# A nanobody against a cold shock protein from Nocardia puris

Target, a CspA family cold shock protein: MQAEHTLTPDTEERCGVVVWFNAETGWGIVEDGDLRAIVRRDGLDLTRLRRGTTLQTGQRIAFRVRLRGSDFEAHAVADPDRRQSE

Starting nanobody, numbered sequentially: QVQLVESGGGLVRPGGSLRLSCAASGSTSSISSMGWYRQAPGKQRELVARINGSGLAGYADSVKGRFTISRDNAKNAVYLQMNSLKPEDTAVYYCNAKELTPDMVEYWGQGTQVTVSS

Co-folded model of the target and the binder:
């Protein structure tokens, strides 16, 4: 029997802050008001981030959110002032 | 800590509707999302729907369009409106809450039985 996958549509891009990110494990938490989401290294848009493959506590970011498995995860994570590449 | 109490389960005929409720009490300010899982006999527990603090919701493909999750922030409660019920929806339904801390804490209710049968 084929396993079911749960997907939600991407949200609009929002701005928030990094609560924390552990560079060794490659994951952390971001927030925007009442929303908290997991961020993982594969959710980082390296073409739109100036600090490479890591995030710092308090860093302002732009991101979108989806439900991946049982977790709300941030993706397309970028610096707020970077234009999205086509 | 957080306590979760489900209600609203029962026996219903195919095509019918039920509304499940889950009330959270205790130290609820750290809860980042709440959701519903279900487990039928002999099957793995599966996510049915989940909603976060901003009201963003997601659903399993098998229930999309038939089930709606909602949240009442004032009551620290979530609901699952289940319409167009089918026999394959028969399961114990569990409320779940998550805290997004480094420890990744989850809380589970005791479950409420939903039976869809002629």
């Amino acid at each position: 029997m084929q396993a079911e996958h749960t997907l939600t549509p991407d949200t609009e891009e929002r701005c928030g802050v990094v609560v924390w990110f552990n560079a060794e494990t490659g994951w952390g938490i971001v927030e925007d008001g009442d929303l908290r989401a997991i961020v993982r290294r594969d959710g980082l848009d390296l073409t739109r981030l100036r600090r490479g493959t890591t995030l710092q506590t308090g860093q302002r970011i732009a991101f979108r959110v989806r439900l991946r498995g049982s977790d709300f995860e941030a993706h397309a994570v970028a610096d707020p002032d970077r234009r999205q590449s086509e | 800590q957080v306590q979760l109490v489900e209600s609203g389960g029962g026996l219903v005929r195919p095509g019918g509707s039920l509304r499940l409720s889950c009330a959270a009490s205790g130290s609820t300010s750290s809860i980042s999302s709440m959701g519903w899982y279900r487990q039928a006999p002999g099957k793995q527990r599966e996510l049915v729907a989940r909603i976060n603090g901003s009201g963003l919701a997601g659903y399993a493909d098998s229930v999309k369009g038939r089930f709606t999750i909602s949240r009442d922030n004032a009551k620290n409660a979530v609901y699952l409106q289940m319409n167009s019920l089918k026999p394959e929806d028969t399961a114990v339904y569990y409320c779940n809450a998550k805290e997004l801390t480094p420890d990744m804490v989850e809380y589970w209710g005791q479950g409420t039985q939903v039976t869809v049968s002629s």

The site lies on the target's strands and adjoining loops. It includes a hydrophobic patch of Val65, Leu67 and Phe72, the polar pair Ser70 and Asp71, a stretch from Asp34 to Ile38, and Trp20 and Trp27. Structures and outcomes alike are computed, not measured, with each effect taken from a comparison of predicted interfaces. Every variant makes its swaps in the nanobody and is judged against the working design, the best one so far.

## CDR3 and its neighbours

From what the model says, Gly53→Asn/Pro102→Arg likely enhances binding. Gly53 only grazes target Asp34, whereas Asn53 rests against it and hydrogen-bonds to its backbone. Arg102 lies on target Trp20 as the proline did, a pairing that could allow a cation–π interaction. Either swap may be responsible, and both enter the working design.

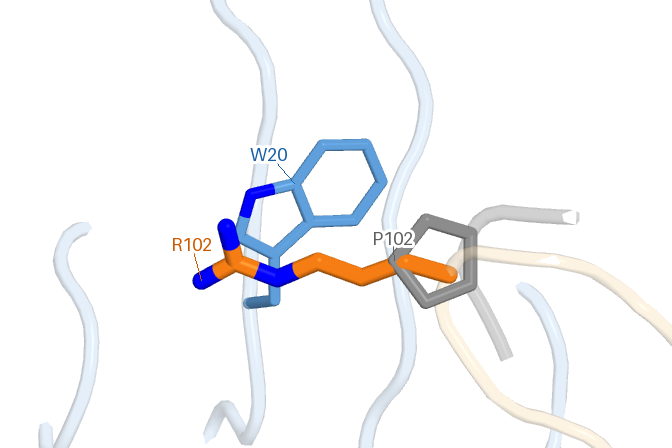
Pro102→Arg beside target Trp20, with the old side chain in gray, the new one in orange and target residues in blue. Each close-up shows one of several predicted models, with close polar atoms joined by dashes; some don't hold up in repeat predictions, and the text doesn't count them.

For Leu100→Gln, predicted binding is lower. Leu100 sits against target Arg36, Ala37 and Ile38 and makes a backbone hydrogen bond to Arg36. Glutamine trades all this for a bond to the backbone of target Phe72, apparently a poor exchange. Leucine stays.

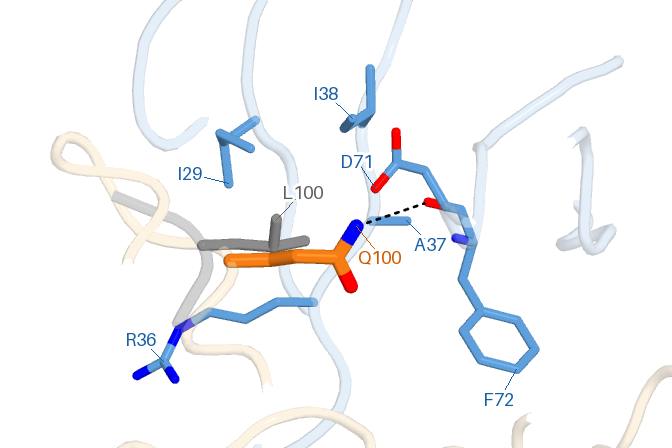
Leu100→Gln with target Ile29, Arg36, Ile38 and Phe72.

What Ala57→Trp/Lys98→Thr/Thr101→Phe is expected to do to binding is weaken it. Trp57 gains contact with target Pro9, and the Phe101 backbone bonds to target Trp20, though Arg102 leaves that ring. Thr98 hydrogen-bonds to target Asp71 but lacks lysine's salt bridge to it and bonds to target Ser70. The lost charge pair is a plausible cause, and the variant is dropped.

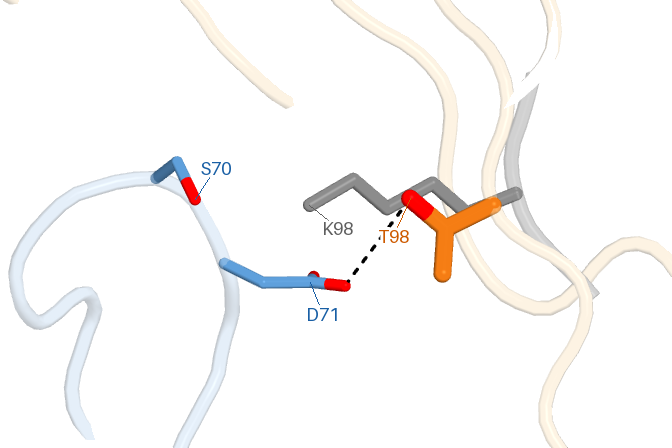
Lys98→Thr with target Ser70 and Asp71.

## CDR2 on the hydrophobic patch

As a result of Arg50→His/Ile51→Leu/Gly58→Leu, predicted affinity decreases sharply. Arg50 spans target Leu67 and Phe72 and bonds to the Ser70 backbone, while the shorter histidine keeps only Phe72. Leu58 now presses on Leu67 and Phe72, position 51 stays peripheral, and the nanobody shifts on the target. Lost reach or added bulk could explain this, and none of the swaps is kept.

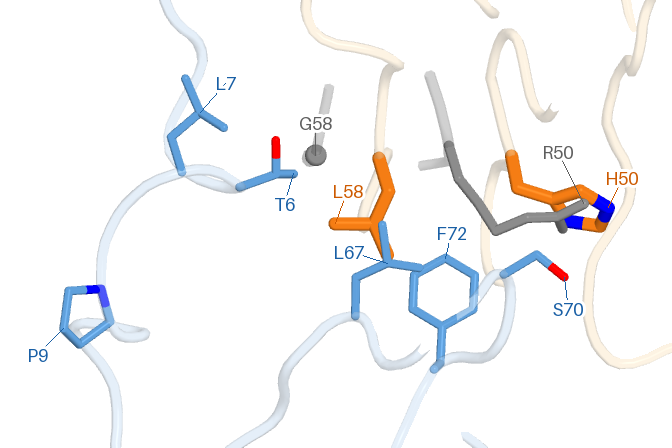
Arg50→His and Gly58→Leu with target Leu7, Leu67, Ser70 and Phe72.

The model suggests that Arg50→Ser/Leu56→Phe/Lys98→Glu greatly diminishes binding. It yields no reliable placement, so only the old contacts offer clues. Serine lacks the reach of Arg50, phenylalanine enlarges a residue lying on target Val65 and Phe72, and glutamate puts a negative charge where lysine paired with target Asp71. The working design stands.

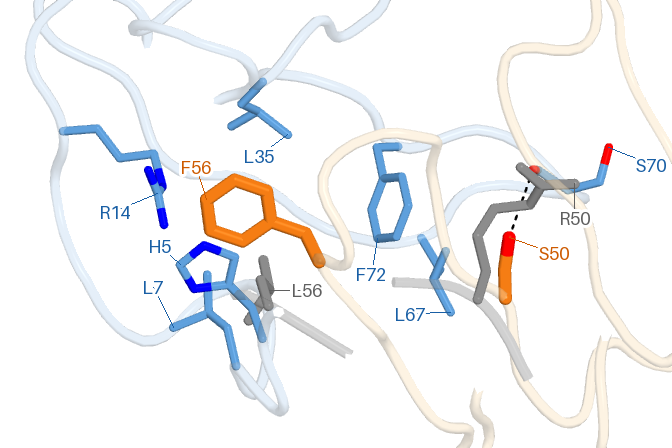
Arg50→Ser and Leu56→Phe with target Leu35, Leu67, Ser70 and Phe72.

For Leu56→Ile, computed binding is about steady. Isoleucine keeps target Val65 and Phe72 and exchanges Pro9 and Thr11 for Thr8. A similarly sized aliphatic side chain seems to serve equally well, and leucine remains.

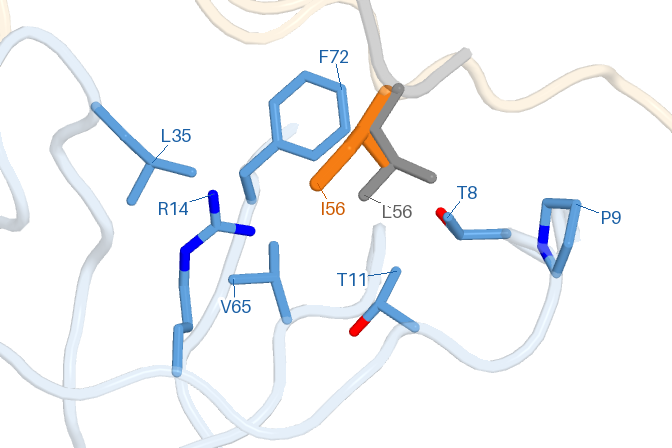
Leu56→Ile with target Thr8, Pro9, Thr11, Val65 and Phe72.

## The Arg36 strand and the surrounding surface

What Thr101→Leu/Arg102→Trp does to modelled binding is leave it roughly as is. The Leu101 backbone gains a hydrogen bond to target Trp20, but Trp102 only brushes the ring that arginine lay against, and the nanobody's Met104 leaves target Trp27. Gain and losses may cancel, and the pair is not adopted.

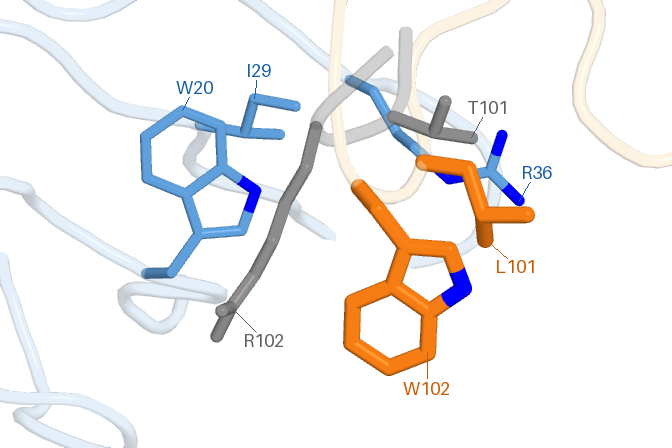
Thr101→Leu and Arg102→Trp with target Trp20, Ile29 and Arg36.

With Ile51→Val/Leu100→Thr, predicted affinity more or less holds. Position 51 stays at the fringe of target Phe72. Thr100 gives up target Ala37 and Ile38 but meets Ile29 and retains both the packing and the backbone bond at Arg36. Since threonine is polar too, glutamine's problem may have been losing that strand contact. The working design is unchanged.

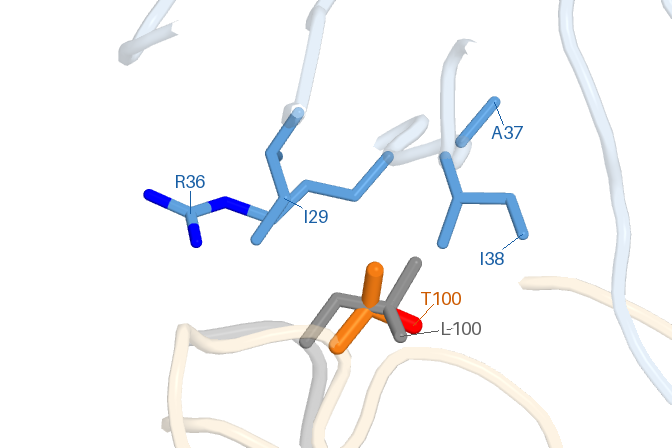
Leu100→Thr with target Ile29, Arg36, Ala37 and Ile38.

According to the model, Ser32→Asn/Gly58→Ala/Leu100→Phe likely diminishes binding severely. Asn32 settles against target Arg36, Ala58 against Leu7 and Leu67, and Phe100 against Ile29 and the stretch from Arg36 to Ile38. Yet backbone bonds to target Arg36, Asp34 and Ser70 disappear. The added bulk may hold the partners out of register, and the variant is set aside.

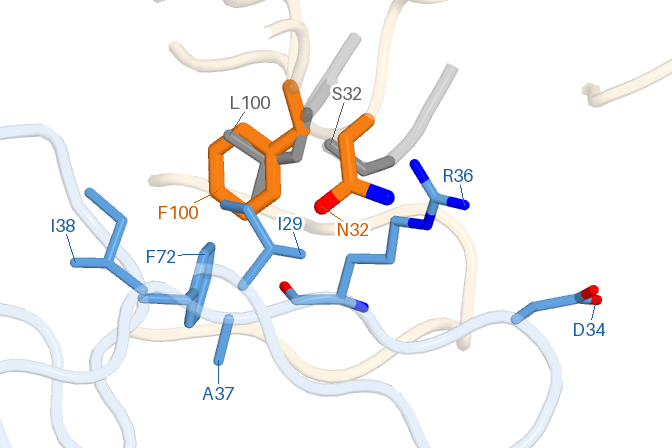
Leu100→Phe and Ser32→Asn with target Ile29, Asp34, Arg36 and Ile38.

For Leu56→Met/Leu100→Glu, expected binding is much lower. Met56 preserves leucine's contacts except target Pro9. Glu100 touches only target Ile29, with no salt bridge to Arg36 to replace the lost packing and backbone bond. Glutamate is the likelier culprit, though it is not tested alone, and both leucines stay.

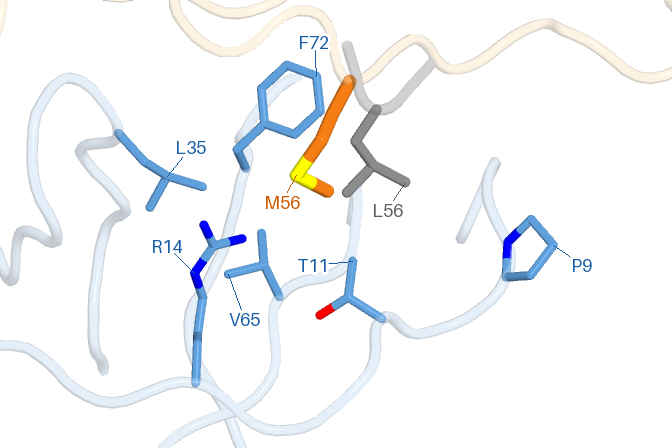
Leu56→Met with target Pro9, Thr11, Val65 and Phe72.

What Leu56→Ala/Gly58→Ile is predicted to do to binding is weaken it drastically. No dependable complex emerges. Alanine is probably too small to cover target Val65 and Phe72, while isoleucine adds bulk where glycine skims target Leu7 and Leu67. Neither swap is carried forward.

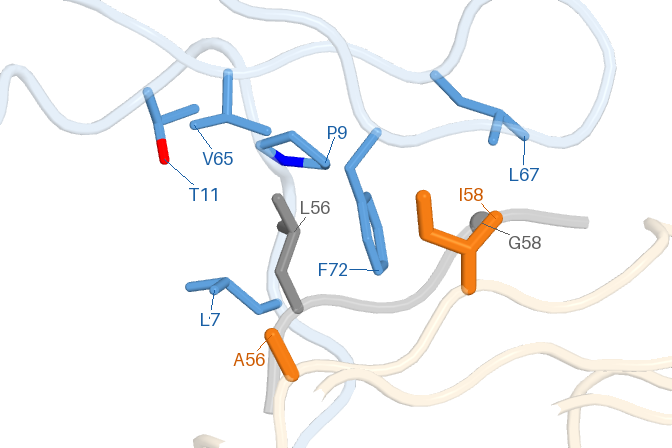
Leu56→Ala and Gly58→Ile with target Leu7, Val65, Leu67 and Phe72.

As a result of Tyr59→Lys/Met104→Phe, computed affinity decreases. Position 59 makes only glancing contact with either residue. Met104 lies on target Trp27, whereas Phe104 leaves it and merely grazes target Asp71. Flexible methionine may fit that ring better, and the variant is discarded.

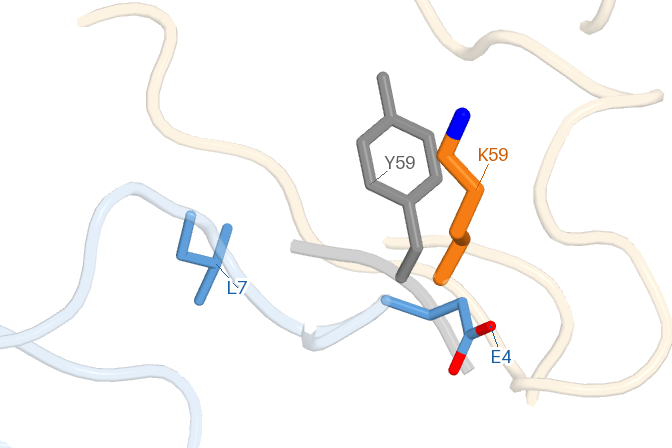
Tyr59→Lys with target Glu4 and Leu7.

## CDR1 and CDR2 between Arg36 and Phe72

From what the model says, Ser33→Phe/Asn53→Gly/Leu100→Val likely enhances binding. Phe33 covers target Asp71 as well as the Phe72 that serine touched, plausibly burying more surface. Val100, shaped like threonine, meets target Ile29 and Arg36 and keeps the backbone bond. The gain comes although restoring Gly53 removes the bond to target Asp34 and Lys98 lets go of target Ser70. The swaps share the credit, and all pass into the working design.

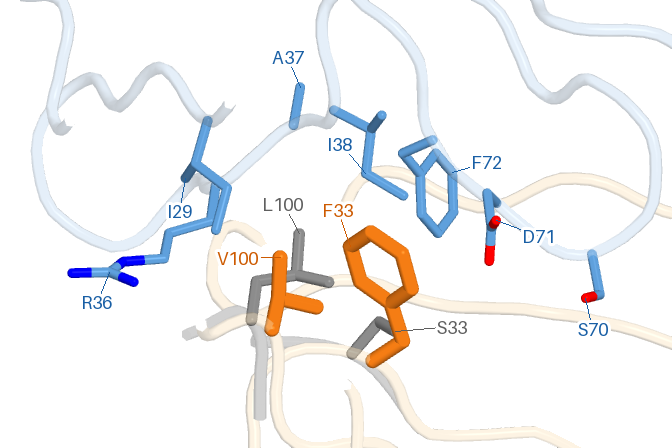
Ser33→Phe and Leu100→Val with target Ile29, Arg36, Asp71 and Phe72.

For Ser32→Ala, predicted binding is higher. Serine hardly reaches target Arg36, but alanine rests against it. Nearby, the nanobody's Asn52 gains a hydrogen bond to the Arg36 backbone, and its Ser54 pairs backbone to backbone with target Asp34. Dropping the hydroxyl may let these loops seat more closely. Ala32 joins the working design.

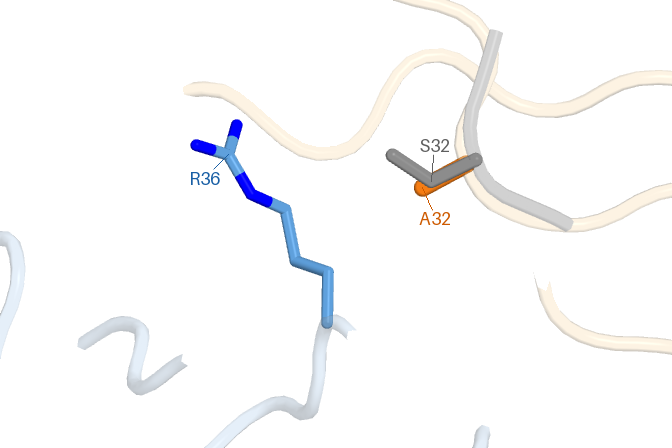
Ser32→Ala beside target Arg36.

What Ile51→Phe does to modelled binding is weaken it. Neither residue does more than brush target Phe72, but Ser54 loses its bond to target Asp34 and Arg50 its packing on target Ser70. The effect looks indirect, perhaps a distortion of CDR2 by the larger ring. Isoleucine stays.

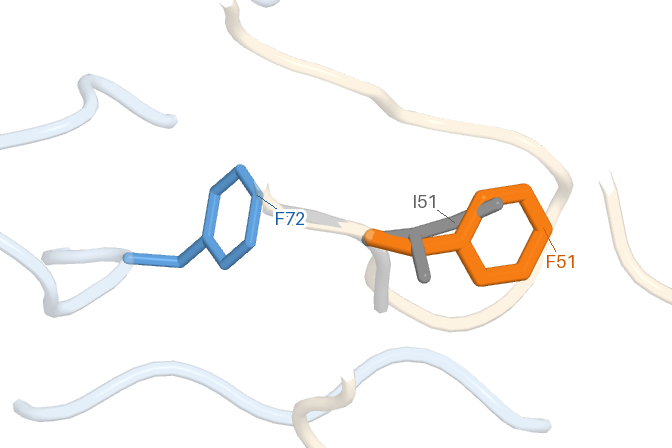
Ile51→Phe near target Phe72.

As a result of Ser29→Phe/Phe33→Ser/Asn52→Leu, expected affinity decreases steeply. Position 29 has no lasting target contact either way. Ser33 loses the ring's hold on target Asp71 and Phe72, and Leu52 keeps target Leu35 and Phe72 but has no amide to bond to the Arg36 backbone. Ala32 also comes away from Arg36. These losses may compound, and the variant is dropped.

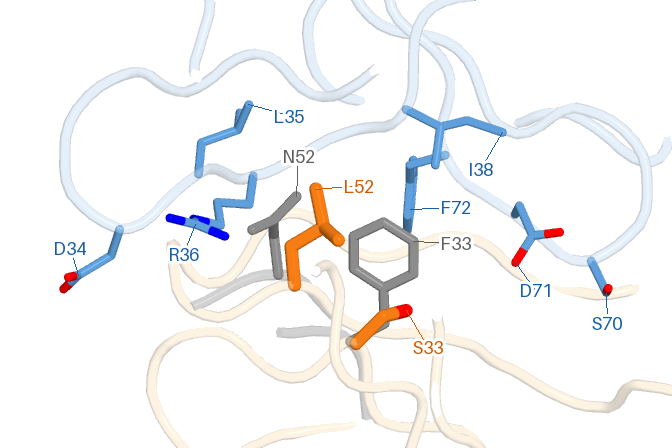
Phe33→Ser and Asn52→Leu with target Leu35, Arg36, Asp71 and Phe72.

The model indicates that Leu56→Tyr likely diminishes binding. Tyrosine keeps target Thr11, reaches Leu35 and hydrogen-bonds to Arg14, but abandons Val65 and Phe72. The bonds from Asn52 and Ser54 to the target backbone also go. The new polar contact apparently cannot repay these losses, so leucine remains.

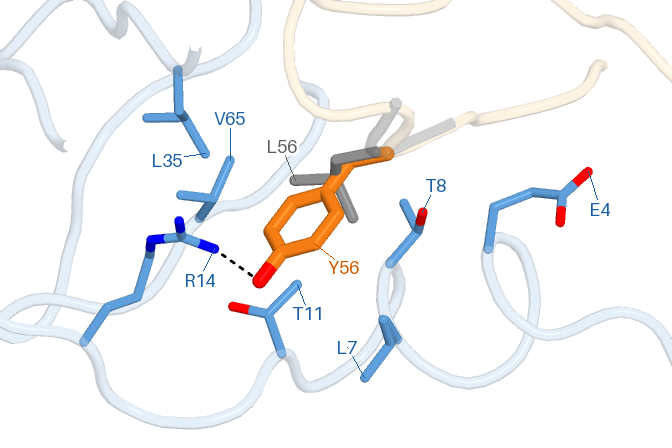
Leu56→Tyr with target Thr11, Arg14, Leu35 and Val65.

## The resulting complex

The best design overall carries Ser32→Ala/Ser33→Phe/Leu100→Val/Pro102→Arg. It is predicted to bind far better than the starting nanobody, through a confidently modelled interface.

Final sequence: QVQLVESGGGLVRPGGSLRLSCAASGSTSSIAFMGWYRQAPGKQRELVARINGSGLAGYADSVKGRFTISRDNAKNAVYLQMNSLKPEDTAVYYCNAKEVTRDMVEYWGQGTQVTVSS

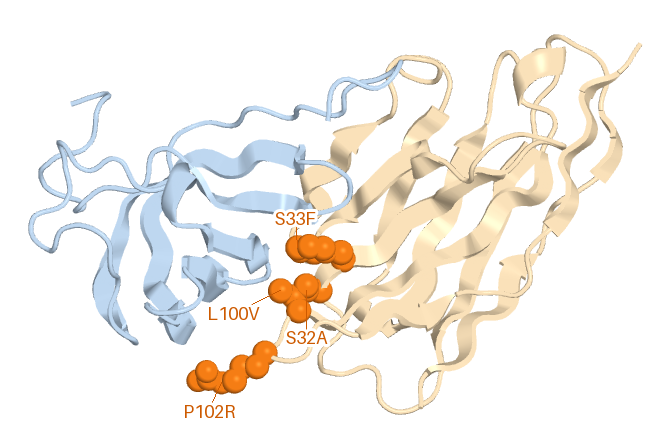
The whole final complex, with the target in pale blue, the nanobody in pale orange and side chains that differ from the start as orange spheres.

## What this target wants

On the target's patch around Phe72, the predictions favor a nanobody with an aromatic ring at 33, a long arginine at 50 that also bonds to the Ser70 backbone, and leucine or isoleucine at 56. Beside the patch, they favor Lys98 paired with target Asp71.

Along the target's Asp34 to Ile38 stretch, they favor a close fit with backbone hydrogen bonds. The nanobody supplies this with a small alanine at 32, an amide at 52, the Ser54 backbone, and a compact residue at 100, where valine, leucine and threonine all preserve the bond to Arg36. Its Arg102 and Met104 cover target Trp20 and Trp27.

The predictions argue against glutamine at 100, phenylalanine at 51 and tyrosine at 56, each tested alone. Evidence from combined swaps also cautions against glutamate or phenylalanine at 100, shortening Arg50, removing the positive charge at 98, and adding a side chain at Gly58. Throughout, extra packing tends not to help when it displaces the contacts already holding the strand and the patch.